Nanobody recognition of a cupin from Novispirillum itersonii

A site built largely from loops poses a mixed chemical problem: acidic side chains, nonpolar groups and exposed backbone lie side by side, and a binder must make up for the water it strips from any polar group it covers. The target here is a quercetin dioxygenase-like cupin family protein from Novispirillum itersonii, and the binder is a 118-residue nanobody. All structures and outcomes below are computed predictions, unverified by experiment.

Target sequence: MAINLISLAHTLPKEWQGHRAGSLEGTALKLFRMEGTALPEECHPDYTEIFIVLEGEMHLVVNGETETLRAGDMRHIPPSTPHSVLAGSRGVLMILDNEPA

Starting nanobody: QVQLVESGGGLVRPGGSLRLSCAASGSISSFGSVGWYRQAPGKQRELVARIANSGRTEYADSVKGRFTISRDNAKNAVYLQMNSLKPEDTAVYYCNAARWRGSFEEYWGQGTQVTVSS

This is the structural model for those sequences.
């Protein structure tokens, strides 16, 4: 049965609660709902993340530079790349990553 | 999961110094950001200082040049050096650790009182 990821994300009980919607050979597909809350800086030395905005817009800071991603936009976050989320991001975000232990 | 315990608060005269410490019960190396917040009576909790795993720091405008944050991942500790203290710095100071690798996770200590008074 096909799954609408945007509809699924809107059923999530909390903003920024990750939902594992699937996986492919060690890569997790995670969904998040964004409702304006900023997230502090993260930096992952061991793996790449791919951010895909499915709905709305995301104000992402990568290496200190602000980028706005809109529905349909994709952004690679290489290992050891500092990134954070600014207030005002709203919509649905999908993240693909390898989940280390 | 992780418990945070603050220490180093107390009463100090204006212009004095205090050093706050936050001891974590487990590893803080996986937390992308750790920091200090404060809350004065009748006010909302506000960010004081935050330090990322990258070493990048962020300070509230009201404390820039007076306060210095550091983290020691090997000792699972976060520190806040507070110099040139003013009466308006009076508040309960809370240690915070945050990460959002899978879901946003945030942990708070119980707070330590800092009072700046003649």

Numbering is sequential along each chain and follows no antibody scheme. At the outset, binder S33 in CDR1 and several CDR2 residues gather around target P40 and E41. In CDR3, W100 rests against target L39, E42, F51, H83 and V85, while S103 and F104 meet the target stretch from W16 to G18.

1. Under A52G, the predicted affinity falls far below that of the starting design. Binder A52 in CDR2 lies against target E41, and with glycine there, no reliable binding arrangement emerges. Losing the methyl group may both remove packing and loosen the backbone. The starting design remains the current lead.

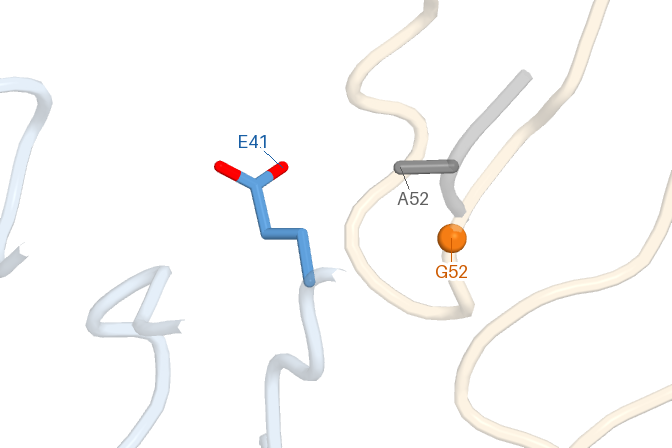
A52G beside target E41, with the old side chain in gray, the new one in orange and the target in blue. In every panel, a dashed line is a polar contact in that particular model; the discussion ignores those that don't recur across predictions.

2. Binding with F104L is predicted to improve. Leucine keeps this CDR3 position's backbone hydrogen bond with target W16 and its contacts with L39 and P40, and adds packing against W16. The binder shifts: its R50 trades contact with target P40 for a hydrogen bond to the L39 backbone, and its R56 and A98 reach target G64 and P40, respectively. Binder S33 loses its bond to the target E41 backbone, and binder W100 leaves target F51. A smaller, branched hydrocarbon may settle better here than a flat ring. This variant becomes the current lead.

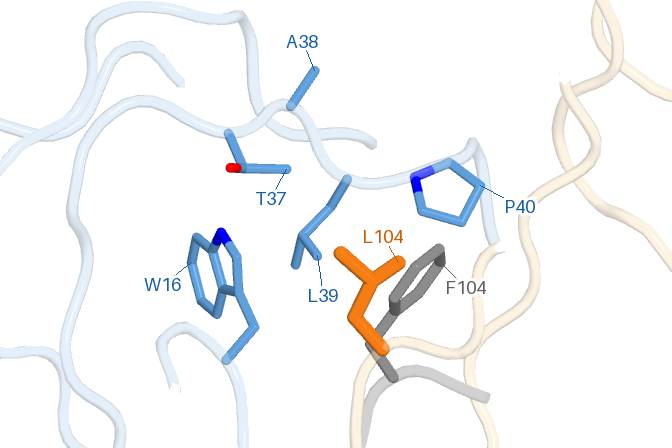
F104L with target W16, L39 and P40.

3. After S103G, the modelled affinity for the target is lower. Binder S103 touches target Q17 and hydrogen-bonds to the G18 backbone, whereas glycine only grazes target W16, G18 and F32. The binder shifts again, giving its W100 contacts with target P40 and F51 but undoing those just gained by its R50, R56 and A98. Serine may help hold CDR3 in register, and it stays.

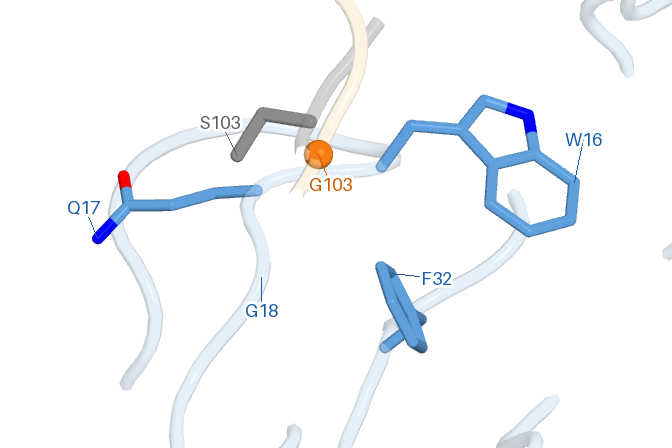
S103G with target W16, Q17, G18 and F32.

4. For G102K, the model predicts severely impaired binding. Binder G102 in CDR3 only brushes target G18 and F32, yet the lysine variant cannot be placed with confidence. Such light contacts do not explain the loss, though the loop may need glycine's backbone freedom. The current lead is unchanged.

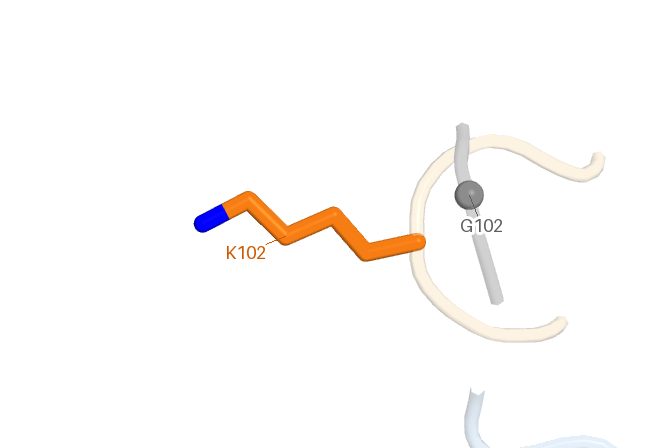
G102K, with no target residue close enough to be drawn.

5. On a computed reading, R56Y seems to help binding. Arginine at this CDR2 position forms a salt bridge with target E41 and touches G64; tyrosine gives up the bridge and lies against both V61 and G64. Binder S33 and S54 gain hydrogen bonds to target E41, and binder E58 meets target L86. In exchange, binder S103 releases target Q17 and G18, and binder L104 loses its backbone bond with target W16. Covering nonpolar surface plausibly outweighs the ion pair when the glutamate has other partners. Y56 joins L104 in the current lead.

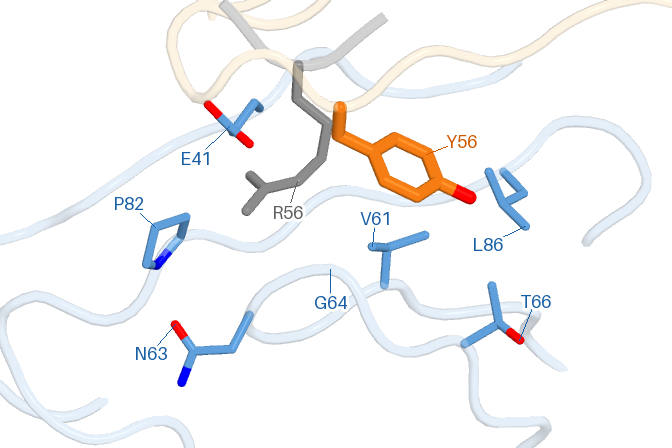
R56Y with target E41, V61, G64 and L86.

6. Under G32S/L104M, the expected affinity drops steeply. In the current lead, binder G32 in CDR1 skims target P40 and E41, and binder L104 rests on target L39 and P40. The variant yields no dependable complex and is set aside. Serine may crowd CDR1, or flexible methionine may pack less well, but the effects cannot be separated.

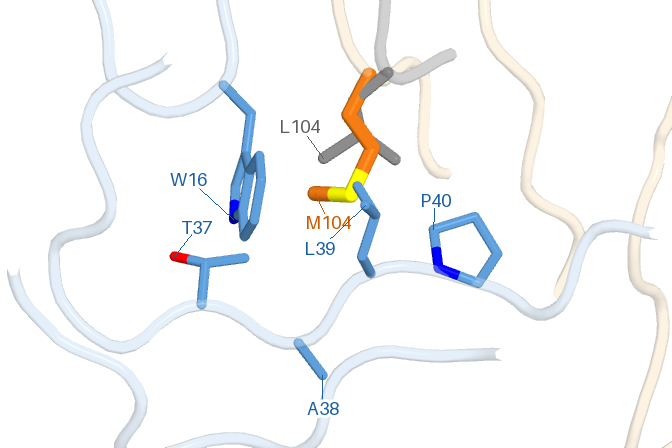
L104M with target W16, L39 and P40.

7. Binding with S103P is predicted to worsen greatly. Binder S103 now has no persistent target contact, so lost contacts do not explain why the variant finds no convincing fit. Proline restricts the backbone and removes an amide hydrogen, either of which could distort CDR3. Serine is retained.

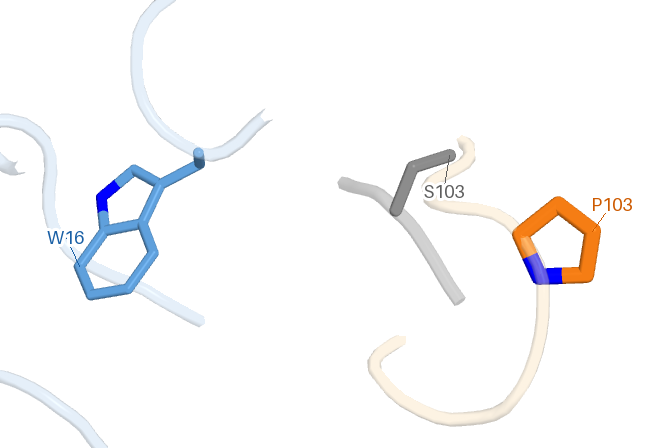
S103P laid onto the earlier design's pose, with target W16.

8. After G32D, the computed affinity is far lower. Glycine's glancing approach to target P40 and E41 gives way to a complex too uncertain to interpret. Aspartate would bring bulk and negative charge near target E41 and E42, and might also disturb the shape of CDR1. Glycine stays.

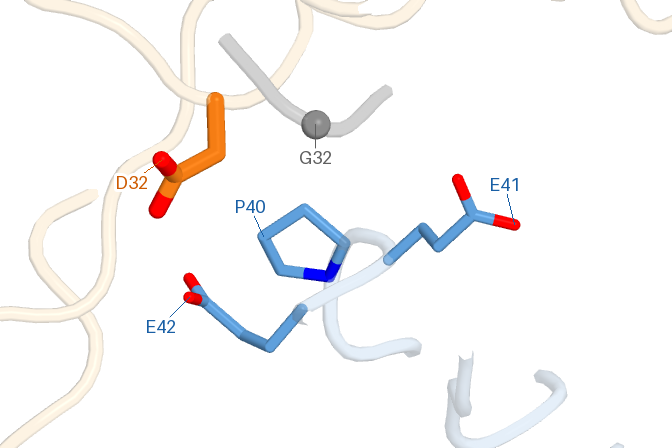
G32D with target P40, E41 and E42.

9. The model reports greatly impaired binding for the reversion L104F. Leucine's contacts with target L39 and P40 are replaced by no well-defined arrangement, although phenylalanine is accommodated in the starting design. Leucine is favored in both comparisons, and the interface formed with binder Y56 may be less tolerant of the ring. L104 is kept.

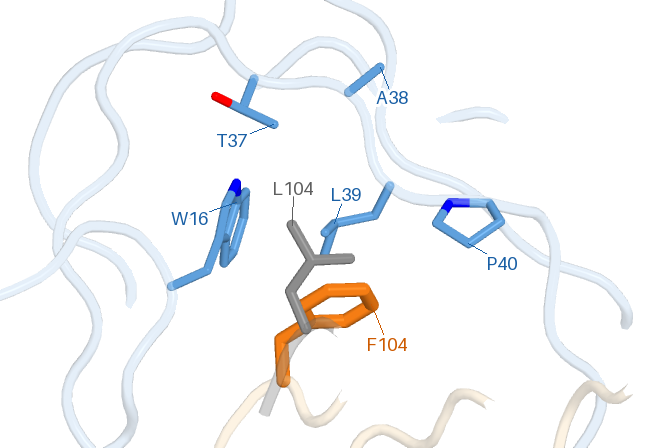
L104F with target W16, L39 and P40.

10. In the prediction, G32Y seems to hurt binding badly. Where binder G32 sits lightly beside target P40 and E41, tyrosine gives no credible docking, and the current lead stands. Since a neutral side chain fares poorly as well as an acidic one, limited space or backbone geometry is a likelier cause than charge alone.

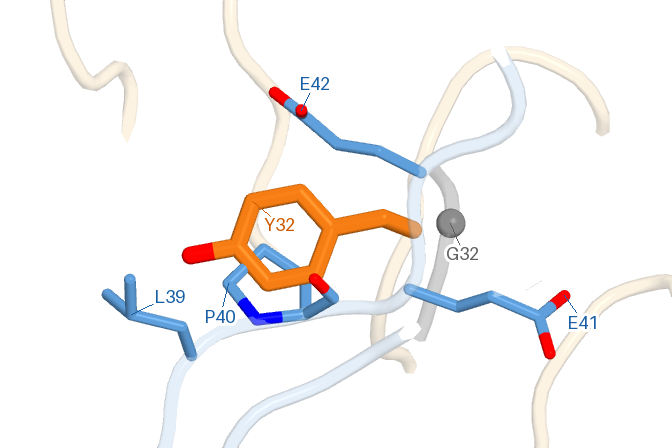
G32Y laid onto the earlier design's pose, with target L39, P40, E41 and E42.

11. Under V34L/L104Y, the modelled affinity moves sharply downward. Binder V34 in CDR1 makes no lasting target contact, while binder L104 covers target L39 and P40. The variant's placement is unresolved, and it is dropped. An ill-fitting ring at 104 would agree with the phenylalanine result, but a larger residue at 34 could also disturb the nanobody's own packing.

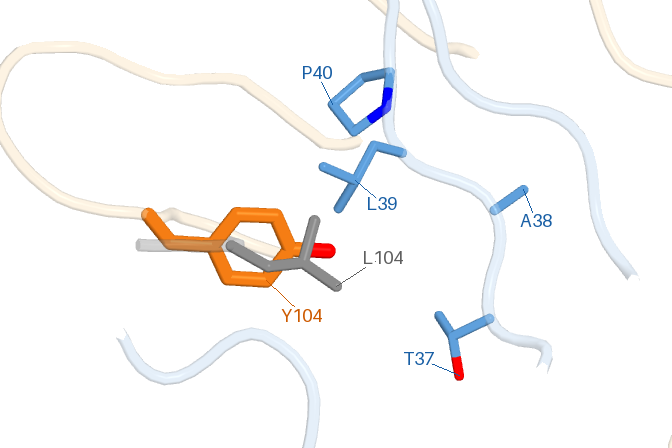
L104Y laid onto the earlier design's pose, with target T37, A38, L39 and P40.

12. Binding with G32V/R99S is expected to worsen markedly. Binder G32 and the CDR3 residue R99 both make only marginal contact with target P40, and no trustworthy complex is found once they change. Valine may meet the same difficulty as other replacements for G32, though losing the arginine could also matter. Neither mutation is kept.

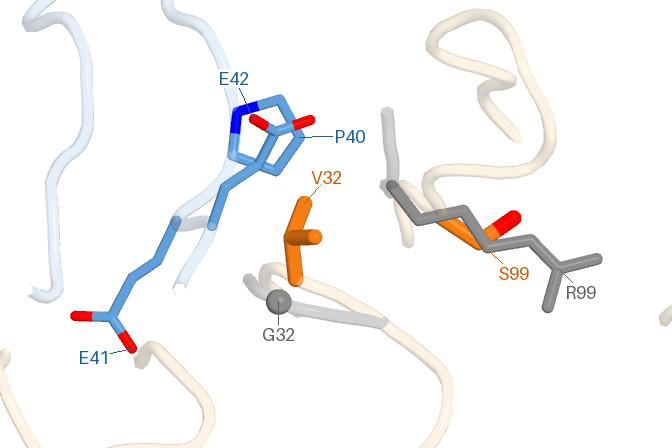
G32V/R99S laid onto the earlier design's pose, with target P40, E41 and E42.

13. After L104G, the predicted affinity is much lower. Glycine removes the side chain that lies across target L39 and P40, and the binder has no clear seat on the target. Smaller is therefore not simply better at 104, which appears to need enough hydrocarbon to cover this patch. Leucine remains.

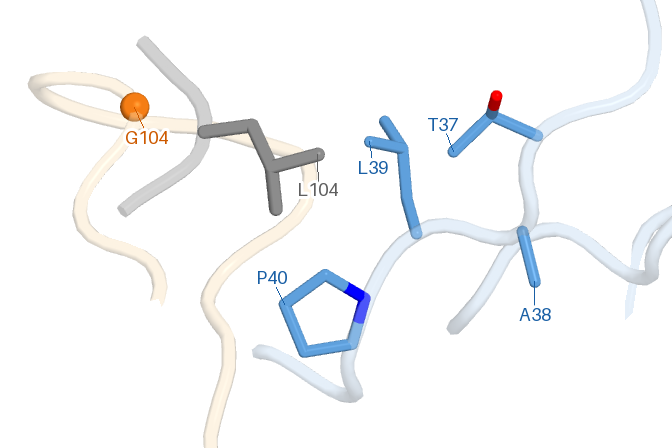
L104G laid onto the earlier design's pose, with target T37, A38, L39 and P40.

14. For S33R/Y56D, the model indicates heavily impaired binding. Binder S33 touches target P40 and hydrogen-bonds to the E41 backbone, while binder Y56 covers target V61 and G64. The variant has no reliable geometry and is discarded. Arginine may be too large for the serine's place, and aspartate would put charge by a nonpolar patch and near target E41, but neither is tested alone.

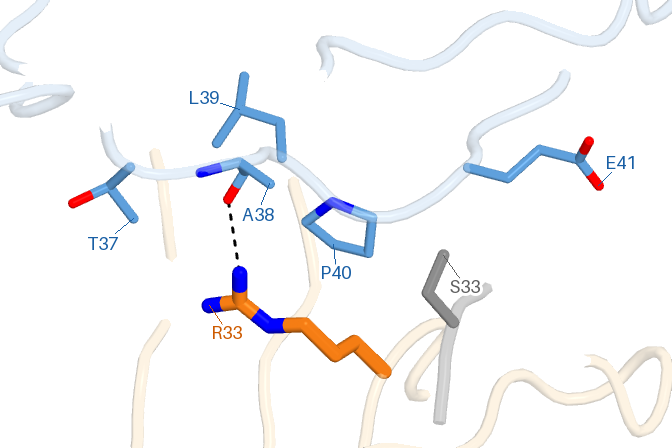
S33R with target L39, P40 and E41.

15. As computed, Y56F/L104I seems to help binding. Binder F56 keeps the contacts with target V61 and G64, suggesting that the hydroxyl is dispensable. Binder I104 meets target W16 and P40, where leucine meets L39 and P40. Binder W100 and G102 gain hydrogen bonds to the backbone of target W16 and G18, respectively. Meanwhile, binder S33 loses its bond to the target backbone at E41, and binder R50 loses those at L39 and V85. Better seating of CDR3 may explain the gain, which cannot be assigned to either mutation alone. Both enter the current lead.

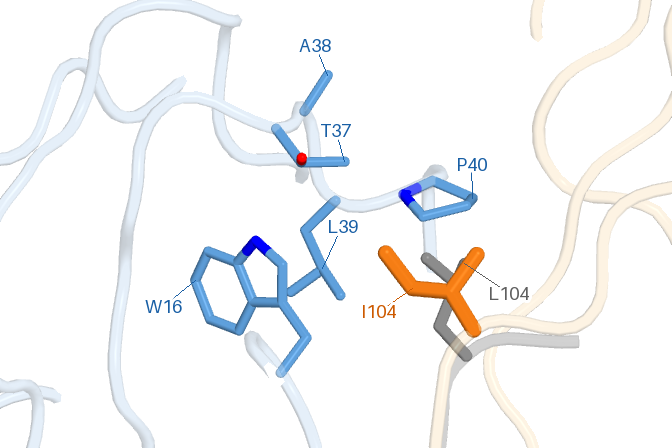
L104I with target W16, L39 and P40.

16. Under G102K, now made in this new background, the predicted affinity declines. Binder G102 shares a backbone hydrogen bond with target G18, whereas lysine only skirts W16, Q17 and G18. Binder I104 gains contact with target L39, apparently without compensating. Both lysine results suggest that glycine better suits the path of this loop, and it is retained.

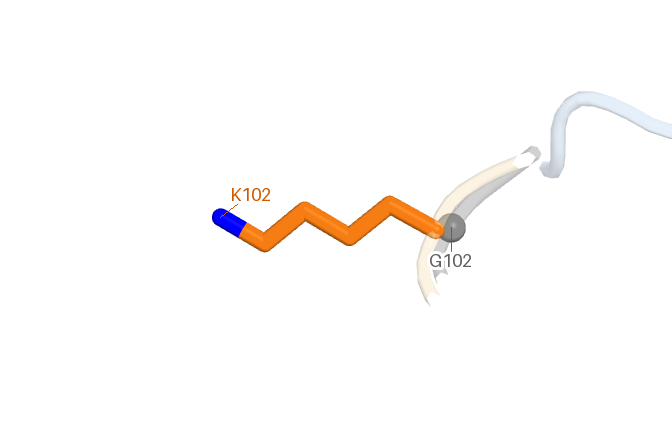
G102K, with no target residue near enough to appear.

The best design overall is variant 15, which differs from the start by R56F/F104I. It is predicted to bind far better than the starting nanobody, with moderate confidence in the modelled interface.

Final nanobody: QVQLVESGGGLVRPGGSLRLSCAASGSISSFGSVGWYRQAPGKQRELVARIANSGFTEYADSVKGRFTISRDNAKNAVYLQMNSLKPEDTAVYYCNAARWRGSIEEYWGQGTQVTVSS

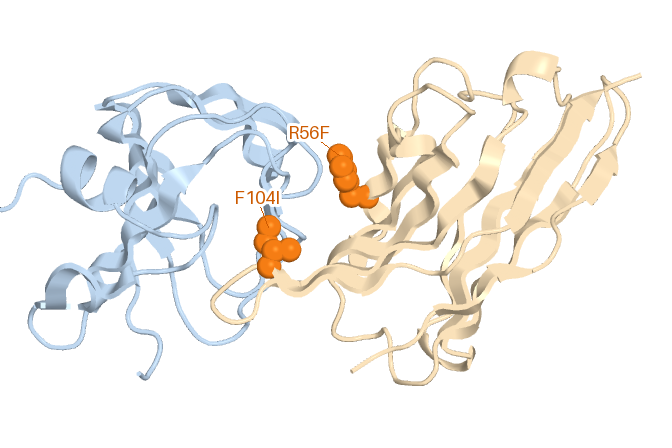
The whole final complex, with the target in pale blue, the binder in pale orange and the side chains that differ from the start as orange spheres.

The predictions favor a binder that surrounds target P40 and E41 with small residues and places nonpolar side chains on either flank. Binder S33 and A98 touch target P40, while binder A52 packs against target E41 and binder N53 and S54 supply its hydrogen bonds. On one flank, position 56 does best with an uncharged aromatic ring against target V61 and G64. On the other, position 104 favors a branched aliphatic side chain, leucine or isoleucine, against target P40 and nearby W16 or L39. Binder W100, never varied, lies against target F32, L39 and E42, and binder G102 and S103 follow target G18 and Q17.

The same predictions argue against adding a side chain at binder G32, removing the methyl of A52, placing lysine at 102, putting glycine or proline at 103, or using glycine or phenylalanine at 104. Charged residues at 33 and 56, and methionine or tyrosine at 104, are disfavored only on the evidence of paired mutations. Residues that scarcely reach the target also deserve caution, since they may shape the loops that carry the interface.